# Substitutions in a minibinder against mannose-6-phosphate isomerase

The target was mannose-6-phosphate isomerase from Enterococcus faecium.

Target sequence: MKARADLRRKPRHVKYFPGCSRELLCRCKYFETERICVNKGFSFSVLESSFQVLMCTEGIGGIETPTLTKVLRFNKGDTIFIPAGMGRCHIIGDATLLKIRC

Starting binder sequence: SSEKEEEERKKRKLLAQLDILKRKQEKKLKKMDDSGSGQRMRRSIRAFIKIIDDMKKDVKKNGPPAGSDNLIEAIKEVL

A model of the two together, with the target as the first chain:
């Protein structure tokens, strides 16, 4: 029984980049969820096709977007919605995030 | 069978978590000012709620998706 449950569990595939790491947690018909561990910085784009959601699970950080003149700060428990078409965003700090794109 | 029982357990757990996640977004939407400056944000939150609802329907019909263990743990971290 445990062996069959393990067959439905993907091995961890953590990809390392300067200042962050990324791990695909789940991809289904409706959305893709990644864990992003930021220790310096992480950049991504939010295109016109879909919005994205960030959920901070640990730590403290900030996000810069093209439309804000100041860094939007966040900590554990915060959810940040980034509307479609926002463009290039940059996260700073030392935090773990769930990044959901649809 | 115990495989069927385990899948039903995951299904119930995932559906319960999606309900809690949805309510959290609904609370956020309820607190927001309905001014013109917030319409893109409100639209995004509503779209996310709809996606959660569609996923709930799919899970009820087809069971939990591949990778659901990771998703269940991830949602638990934000609740």
């Amino acid at each position: 029984m445990k062996a069959r449950a393990d067959l439905r569990r993907k091995p961890r595939h953590v990809k390392y980049f300067p200042g962050c790491s990324r791990e695909l947690l789940c991809r289904c018909k409706y959305f893709e969820t990644e864990r992003i561990c930021v220790n310096k910085g992480f950049s991504f784009s939010v295109l016109e096709s879909s919005f994205q959601v960030l959920m901070c699970t640990e730590g403290i950080g900030g996000i810069e977007t093209p439309t804000l003149t100041k860094v939007l700060r966040f900590n554990k428990g915060d959810t940040i919605f980034i509307p479609a078409g926002m463009g290039r965003c940059h996260i700073i700090g030392d935090a773990t995030l769930l990044k959901i794109r649809c | 069978s115990s495989e069927k029982e385990e899948e039903e357990r995951k299904k119930r757990k995932l559906l319960a978590q999606l309900d809690i996640l949805k309510r959290k977004q609904e609370k956020k939407l309820k607190k927001m000012d309905d001014s013109g400056s917030g319409q893109r944000m409100r639209r995004s939150i509503r779209a996310f709620i709809k996606i959660i609802d569609d996923m709930k329907k799919d899970v009820k019909k087809n069971g939990p998706p591949a990778g659901s263990d990771n998703l269940i743990e991830a949602i638990k971290e934000v609740l």

All structures and binding effects described here were predicted by computation, and none was measured.

## Design 1

The binder substitutions Glu3Ser and Ile45Asn made predicted affinity fall sharply. Position 3 had no stable target contact either way, while Asn45, like the isoleucine before it, lay against the target's Phe81. A polar amide is probably a poor partner for that hydrophobic ring. The starting binder remained the baseline, the best design so far and the one on which the next was built.

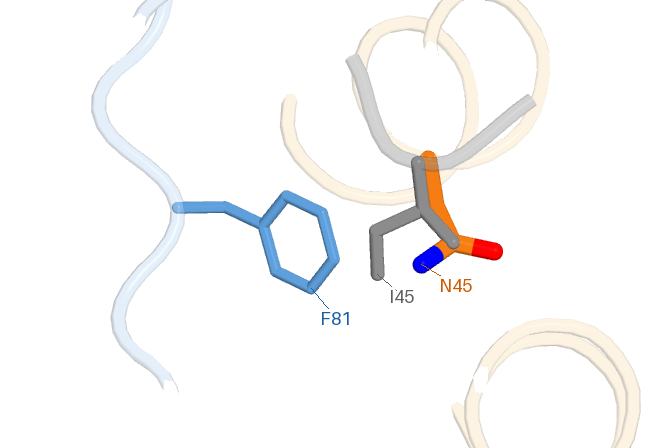
Ile45Asn beside target Phe81, with the old side chain gray, the new one orange and the target's residues blue. Here and below, any dashes link polar atoms that lie close in one sampled model; some don't hold up in repeat predictions, and the text doesn't count them.

## Design 2

Glu7Asp with Asp54Leu was computed to be strongly unfavorable. Position 7 stayed clear of the target. Asp54, on the binder's second helix, had rested against target Tyr30, but leucine lost that contact and the binder shifted. Added hydrophobicity did not guarantee better packing.

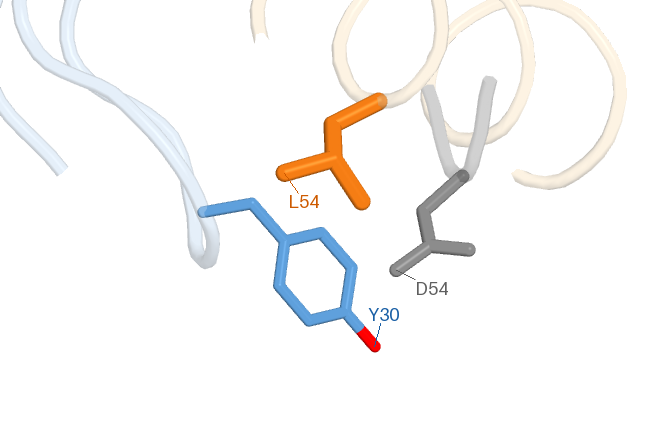
Asp54Leu with target Tyr30.

## Design 3

With Glu7Thr and Met55Asp, the design was much less likely to bind, by the model. Position 7 again made no lasting contact. Binder residue 55 stayed against the target's Tyr30 and Phe31, so the likely cost was pulling a charged carboxylate partly out of water to sit beside aromatic rings.

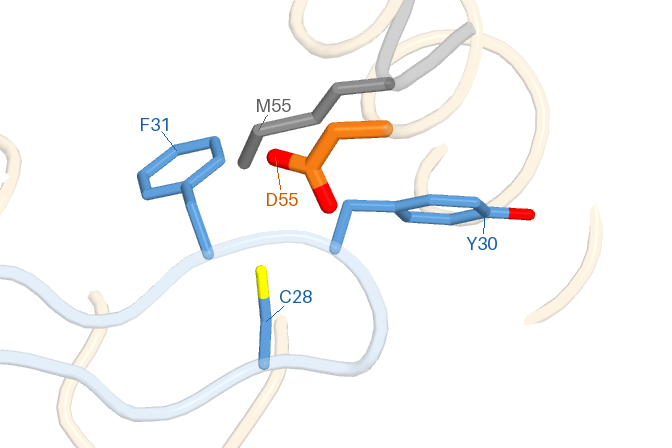
Binder Met55Asp with target Cys28, Tyr30 and Phe31.

## Design 4

Lys28Asn and Asp58Phe were together predicted to be severely damaging. The binder's Lys28 had hydrogen-bonded to the backbone of target Thr79 and leaned on Phe81, while its Asp58 had touched target Tyr30. The new binder could not be placed reliably, leaving no contacts from which to assign blame.

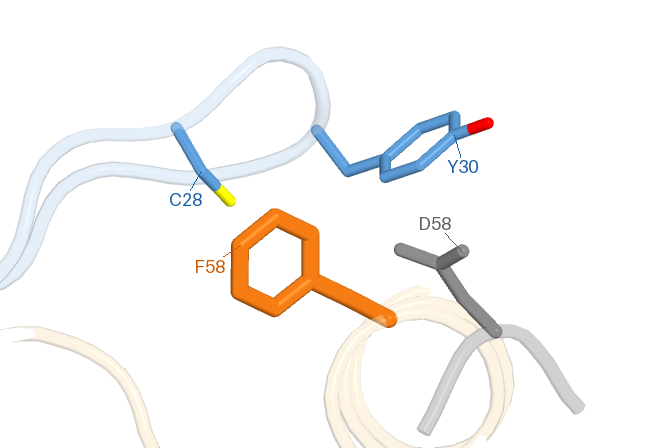
Asp58Phe with target Cys28 and Tyr30.

## Design 5

Lys10Tyr and Ser44Tyr lowered predicted affinity. Both tyrosines found new partners: Tyr10 reached target Arg8, and Tyr44 added target Pro83 to the serine's contacts with Phe51 and Phe81. However, binder Gln25 and Lys28 left target Phe81, and binder Arg40 left Pro83. The larger ring at 44 may have crowded out its neighbors.

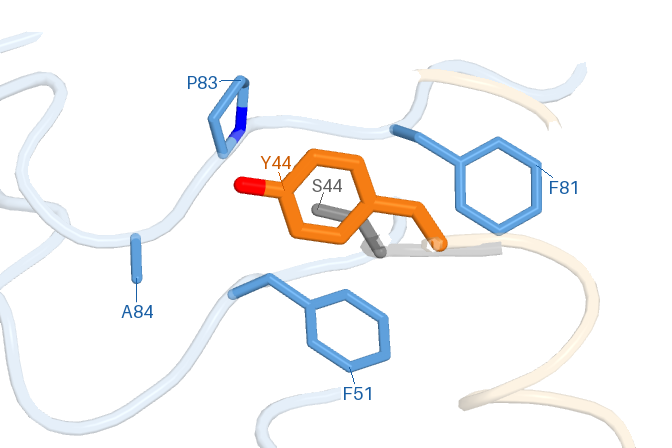
Ser44Tyr among target Phe51, Phe81, Pro83 and Ala84.

## Design 6

Lys28Arg and Glu77Pro raised predicted affinity, and both were carried into a new baseline. Arg28 stayed against target Phe81 but lacked the lysine's hydrogen bond to Thr79. Pro77, on the third helix, still touched target Thr57 but gave up a salt bridge to Arg35. Nearby, binder Ile75 gained contact with target Leu98, and binder Val78 with target Thr57. Closer seating of this helix may have outweighed the lost polar bonds, though neither substitution was tested alone.

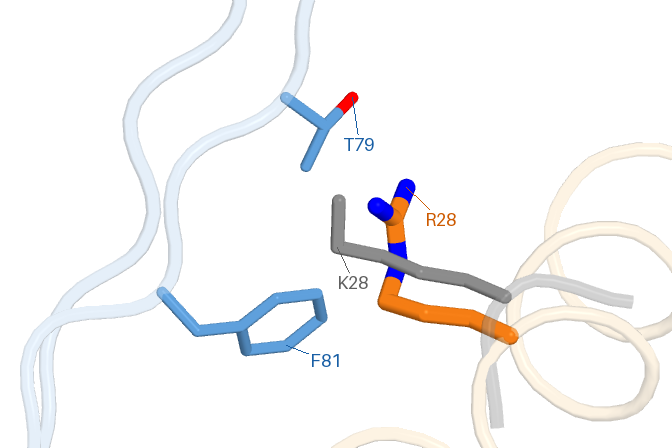
Lys28Arg with target Thr79 and Phe81.

## Design 7

Gln25Ala with Gly38Ser was computed to be highly unfavorable relative to the new baseline. Ala25 still touched target Phe81, and loop residue 38 stayed off the target. Binder Phe48 lost target Met55, although binder Asp58 gained a hydrogen bond to target Tyr30. Alanine may have covered Phe81 less well, or the loop may have needed glycine's flexibility; the contacts did not settle it.

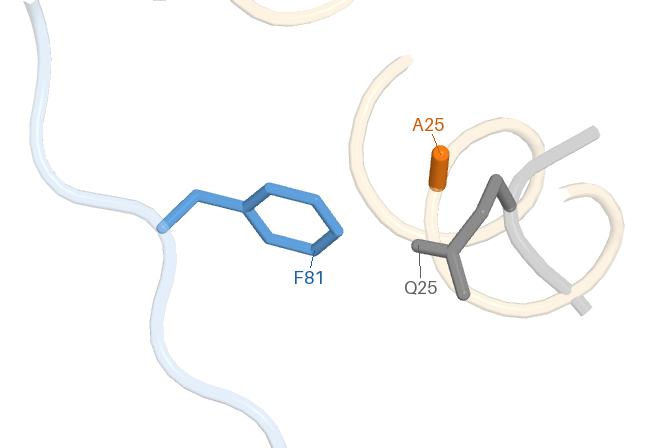
Gln25Ala beside target Phe81.

## Design 8

Arg28Leu, made alone, left the design less likely to bind, by the model. Both side chains lay against target Phe81, so the contacts offered no explanation. Lysine and arginine can pack with their long stems while presenting a charged tip to water or backbone oxygens, a combination this site may prefer.

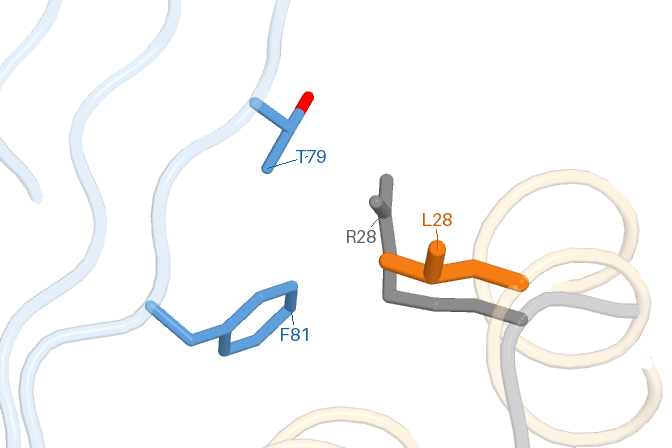
Arg28Leu with target Thr79 and Phe81.

## Design 9

The single substitution Phe48Met was predicted to be damaging. From the second helix, Phe48 had spanned a hydrophobic patch made of the target's Phe51, Val53, Met55, Phe81 and Ile100. Methionine no longer reached Ile100, and binder Ile75 lost target Leu98. A flexible chain apparently filled this space less well than a broad, rigid ring.

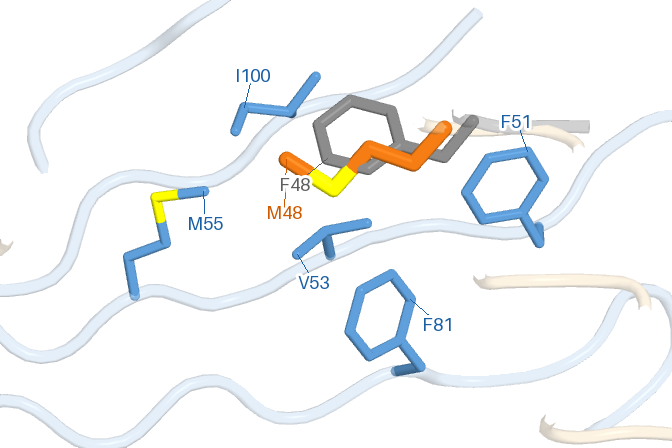
Phe48Met against target Phe51, Val53, Met55, Phe81 and Ile100.

## Design 10

After Ser44Trp and Asp58Lys, predicted affinity fell steeply. Ser44 had touched target Phe51 and Asp58 target Tyr30, but no trustworthy arrangement emerged for the new complex. Excess bulk at 44 would fit design 5, although the charge reversal at 58 could also have been responsible.

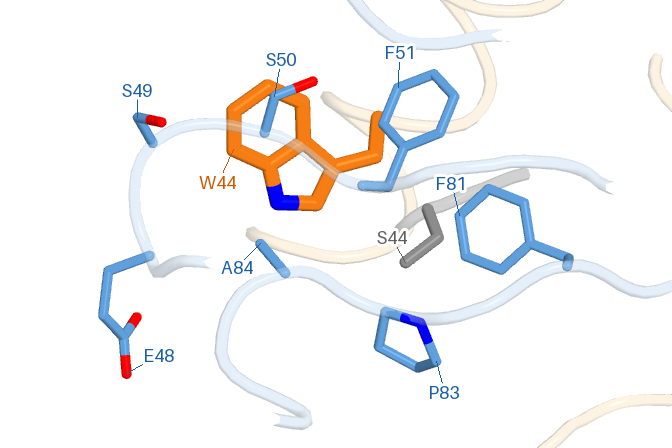
Ser44Trp with target residues including Glu48, Phe51, Phe81 and Pro83.

## Design 11

Met41Tyr and Phe48Leu made binding far less likely, by the model. Tyr41 preserved the methionine's contacts with target Phe81 and Pro83. Leu48 kept target Phe51 and Phe81 but lost Val53, Met55 and Ile100. Given design 9, poor coverage of this patch was a plausible cause, with any contribution from Tyr41 unresolved.

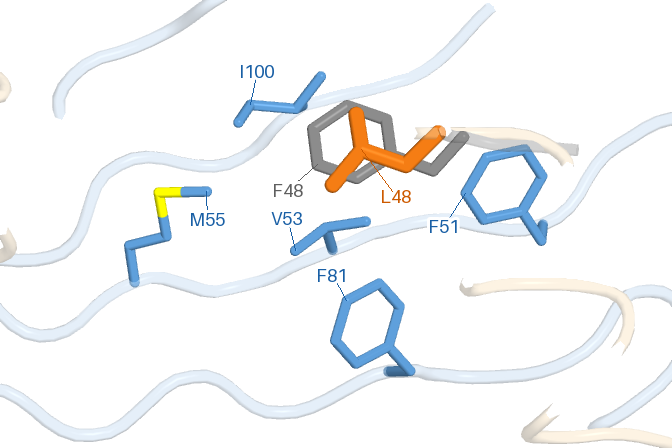
Phe48Leu with target Phe51, Val53, Met55, Phe81 and Ile100.

## Design 12

Ala47Asp with Asp58Asn was computed to be very unfavorable. Ala47 had sat against target Phe51, whereas aspartate found no stable partner, and the binder moved. Asn58 still met target Tyr30. Either adding a charge beside a hydrophobic ring or removing one at 58 could have hurt.

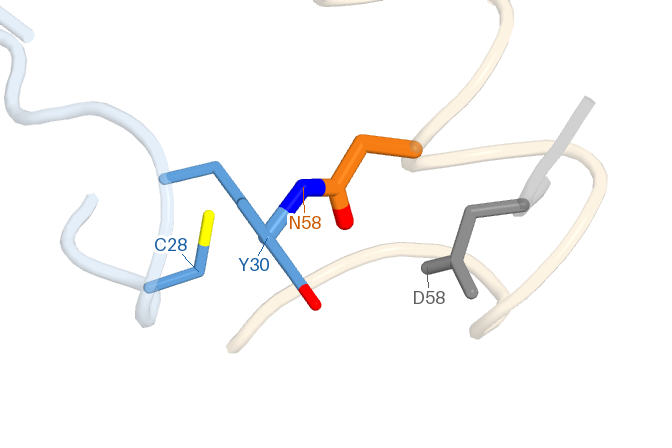
Asp58Asn with target Cys28 and Tyr30.

## Design 13

Glu6Ala and Ile45Leu brought a large fall in predicted affinity. Position 6 lay outside the interface. Leu45 still touched target Phe81, but the binder's Gln25, Met41 and Ser44 lost the target's Phe81, Pro83 and Phe51, respectively. Leucine and isoleucine differ only in branching, which suggested that shape mattered here as well as hydrophobicity.

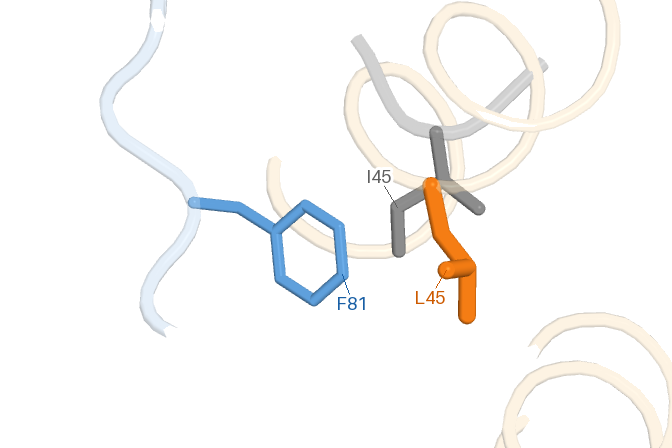
Ile45Leu beside target Phe81.

## Design 14

The pair Ala47Phe and Pro65Tyr was predicted to be damaging. Phe47 stayed on target Phe51, and Tyr65 lay against target Cys28 and Tyr30, where the loop proline had only grazed Cys28. Binder Val78 traded target Thr57 for Gly77. The contacts did not clearly explain the decline.

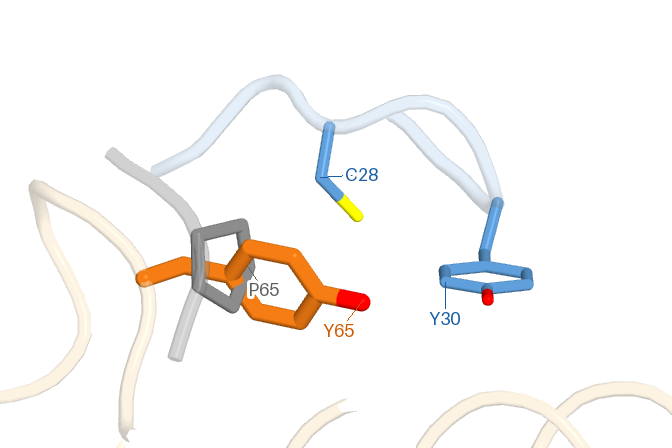
Pro65Tyr with target Cys28 and Tyr30.

## Design 15

Met55Ile in the binder was predicted to be tolerated, with essentially no change, and was not carried forward. Isoleucine maintained the packing against target Tyr30 and Phe31, while some contacts changed elsewhere. Set beside the aspartate of design 3, this suggested that nonpolar character mattered more here than exact shape.

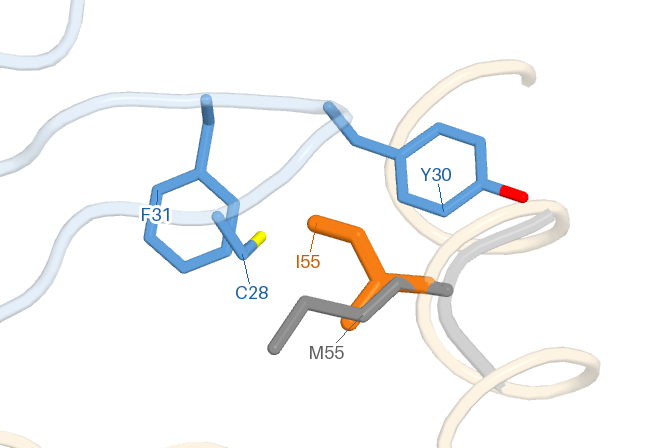
Binder Met55Ile with target Cys28, Tyr30 and Phe31.

## Design 16

With Ile45Trp and Gly67Leu, predicted affinity dropped markedly. Trp45 reached target Thr79 as well as Phe81, and Leu67 settled against target Leu25, which glycine had only brushed. Yet the binder shifted, and its Gln25 and Arg28 came off Phe81. The bulky indole may have disrupted the cluster around that ring, though the loop substitution could have contributed.

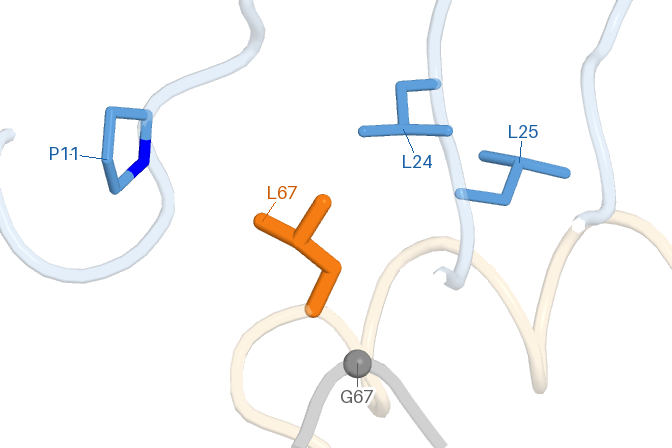
Gly67Leu with target Pro11, Leu24 and Leu25.

## Design 17

Val78Tyr by itself was computed to be unfavorable. Valine had fitted against target Met55 and Thr57. Tyrosine kept Met55, exchanged Thr57 for Gly77 and hydrogen-bonded to target Thr79. Meanwhile the binder's Phe48, Ile75 and Pro77 lost the target's Met55, Leu98 and Thr57, respectively. The new hydrogen bond apparently did not repay the disturbed packing.

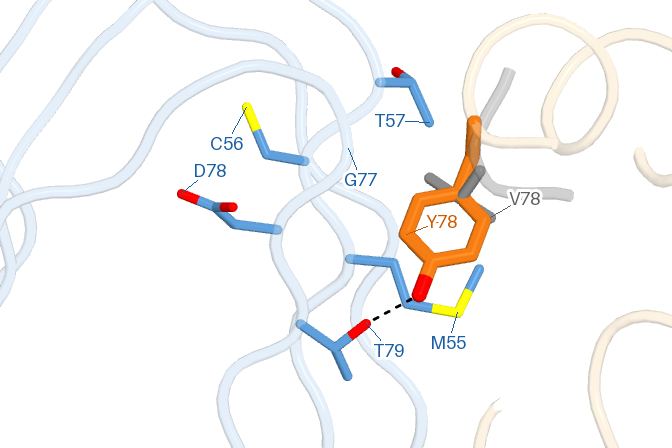
Val78Tyr with target residues including Met55, Thr57, Gly77 and Thr79.

## Design 18

Gln17Phe by itself was predicted to be strongly advantageous, and this design became the baseline. Gln17, on the first helix, had made no lasting target contact, whereas phenylalanine reached the target's Met55 and Leu98. Along the same helix, Leu18 gained target Phe31, Leu21 moved from target Met55 to Ile100, and Lys24 hydrogen-bonded to the backbone of target Gly77. Binder Gln25 and Arg40 lost target Phe81 and Pro83, respectively. The ring probably buried more of the hydrophobic face of the target's strands and helped its helix engage.

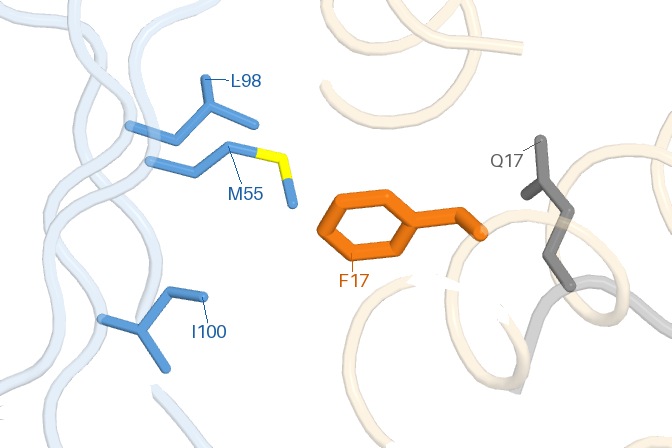
Gln17Phe with target Met55, Leu98 and Ile100.

## Design 19

Phe48Leu and Asp58Leu left the design much less likely to bind than the new baseline, by the model. Leu48 kept target Val53 and gained Thr79 but lost Phe51, Phe81, Ile100 and Cys102. Leu58 touched target Tyr30 and Phe31 but could not make the aspartate's hydrogen bond to Tyr30. The binder shifted, and its Phe17 lost target Met55 and Leu98, suggesting that this ring depended on anchoring by the second helix.

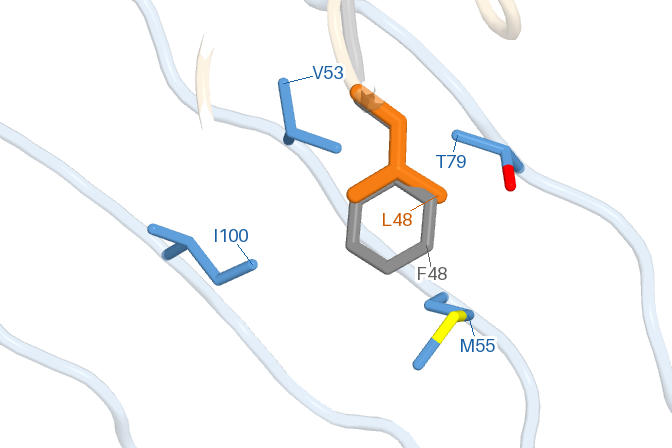
Phe48Leu with target Val53, Met55, Thr79 and Ile100, the old binder superimposed on the new pose.

## The resulting binder

The best overall was design 18, which carried Gln17Phe, Lys28Arg and Glu77Pro. Its predicted affinity was far above that of the starting binder, and its interface was modelled with confidence.

Final sequence: SSEKEEEERKKRKLLAFLDILKRKQEKRLKKMDDSGSGQRMRRSIRAFIKIIDDMKKDVKKNGPPAGSDNLIEAIKPVL

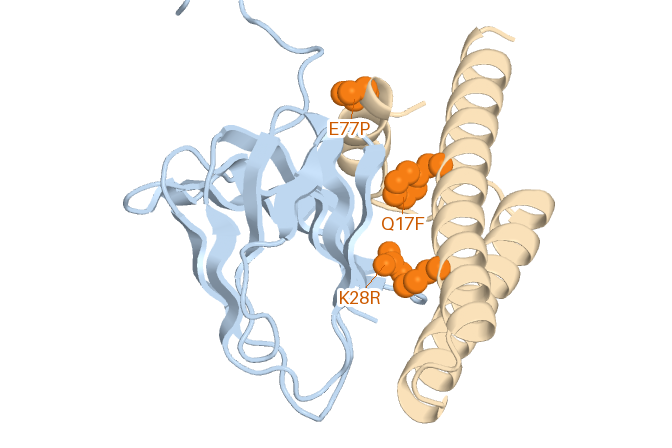
The whole final complex, with the target pale blue, the binder pale orange and the side chains changed by Gln17Phe, Lys28Arg and Glu77Pro as orange spheres.

## What the predictions favored

The predictions favored aromatic rings at binder positions 17 and 48, covering the hydrophobic surface formed by the target's Phe51, Val53, Met55, Phe81, Leu98 and Ile100. Single substitutions supported phenylalanine at both, along with compact valine over tyrosine at 78 and arginine over leucine at 28. Proline at 77 was favored only as part of a pair with Arg28.

Around target Phe81, the best binder placed Met41, a small Ser44 and a branched Ile45. Against target Tyr30 it placed Asp54, a hydrogen-bonding Asp58 and a nonpolar residue at 55, where methionine and isoleucine both served. Every design that replaced Ile45 or Asp58 was computed to be much worse, although each also carried a second substitution.

The predictions argued against placing new charges or polar groups at binder positions 45, 47 and 55, shrinking the ring at 48, or forcing large rings into 44, 45, 47 and 78, with most of that evidence coming from pairs. Added bulk was favored where a previously unengaged position could reach hydrophobic target surface while the main anchors stayed in place.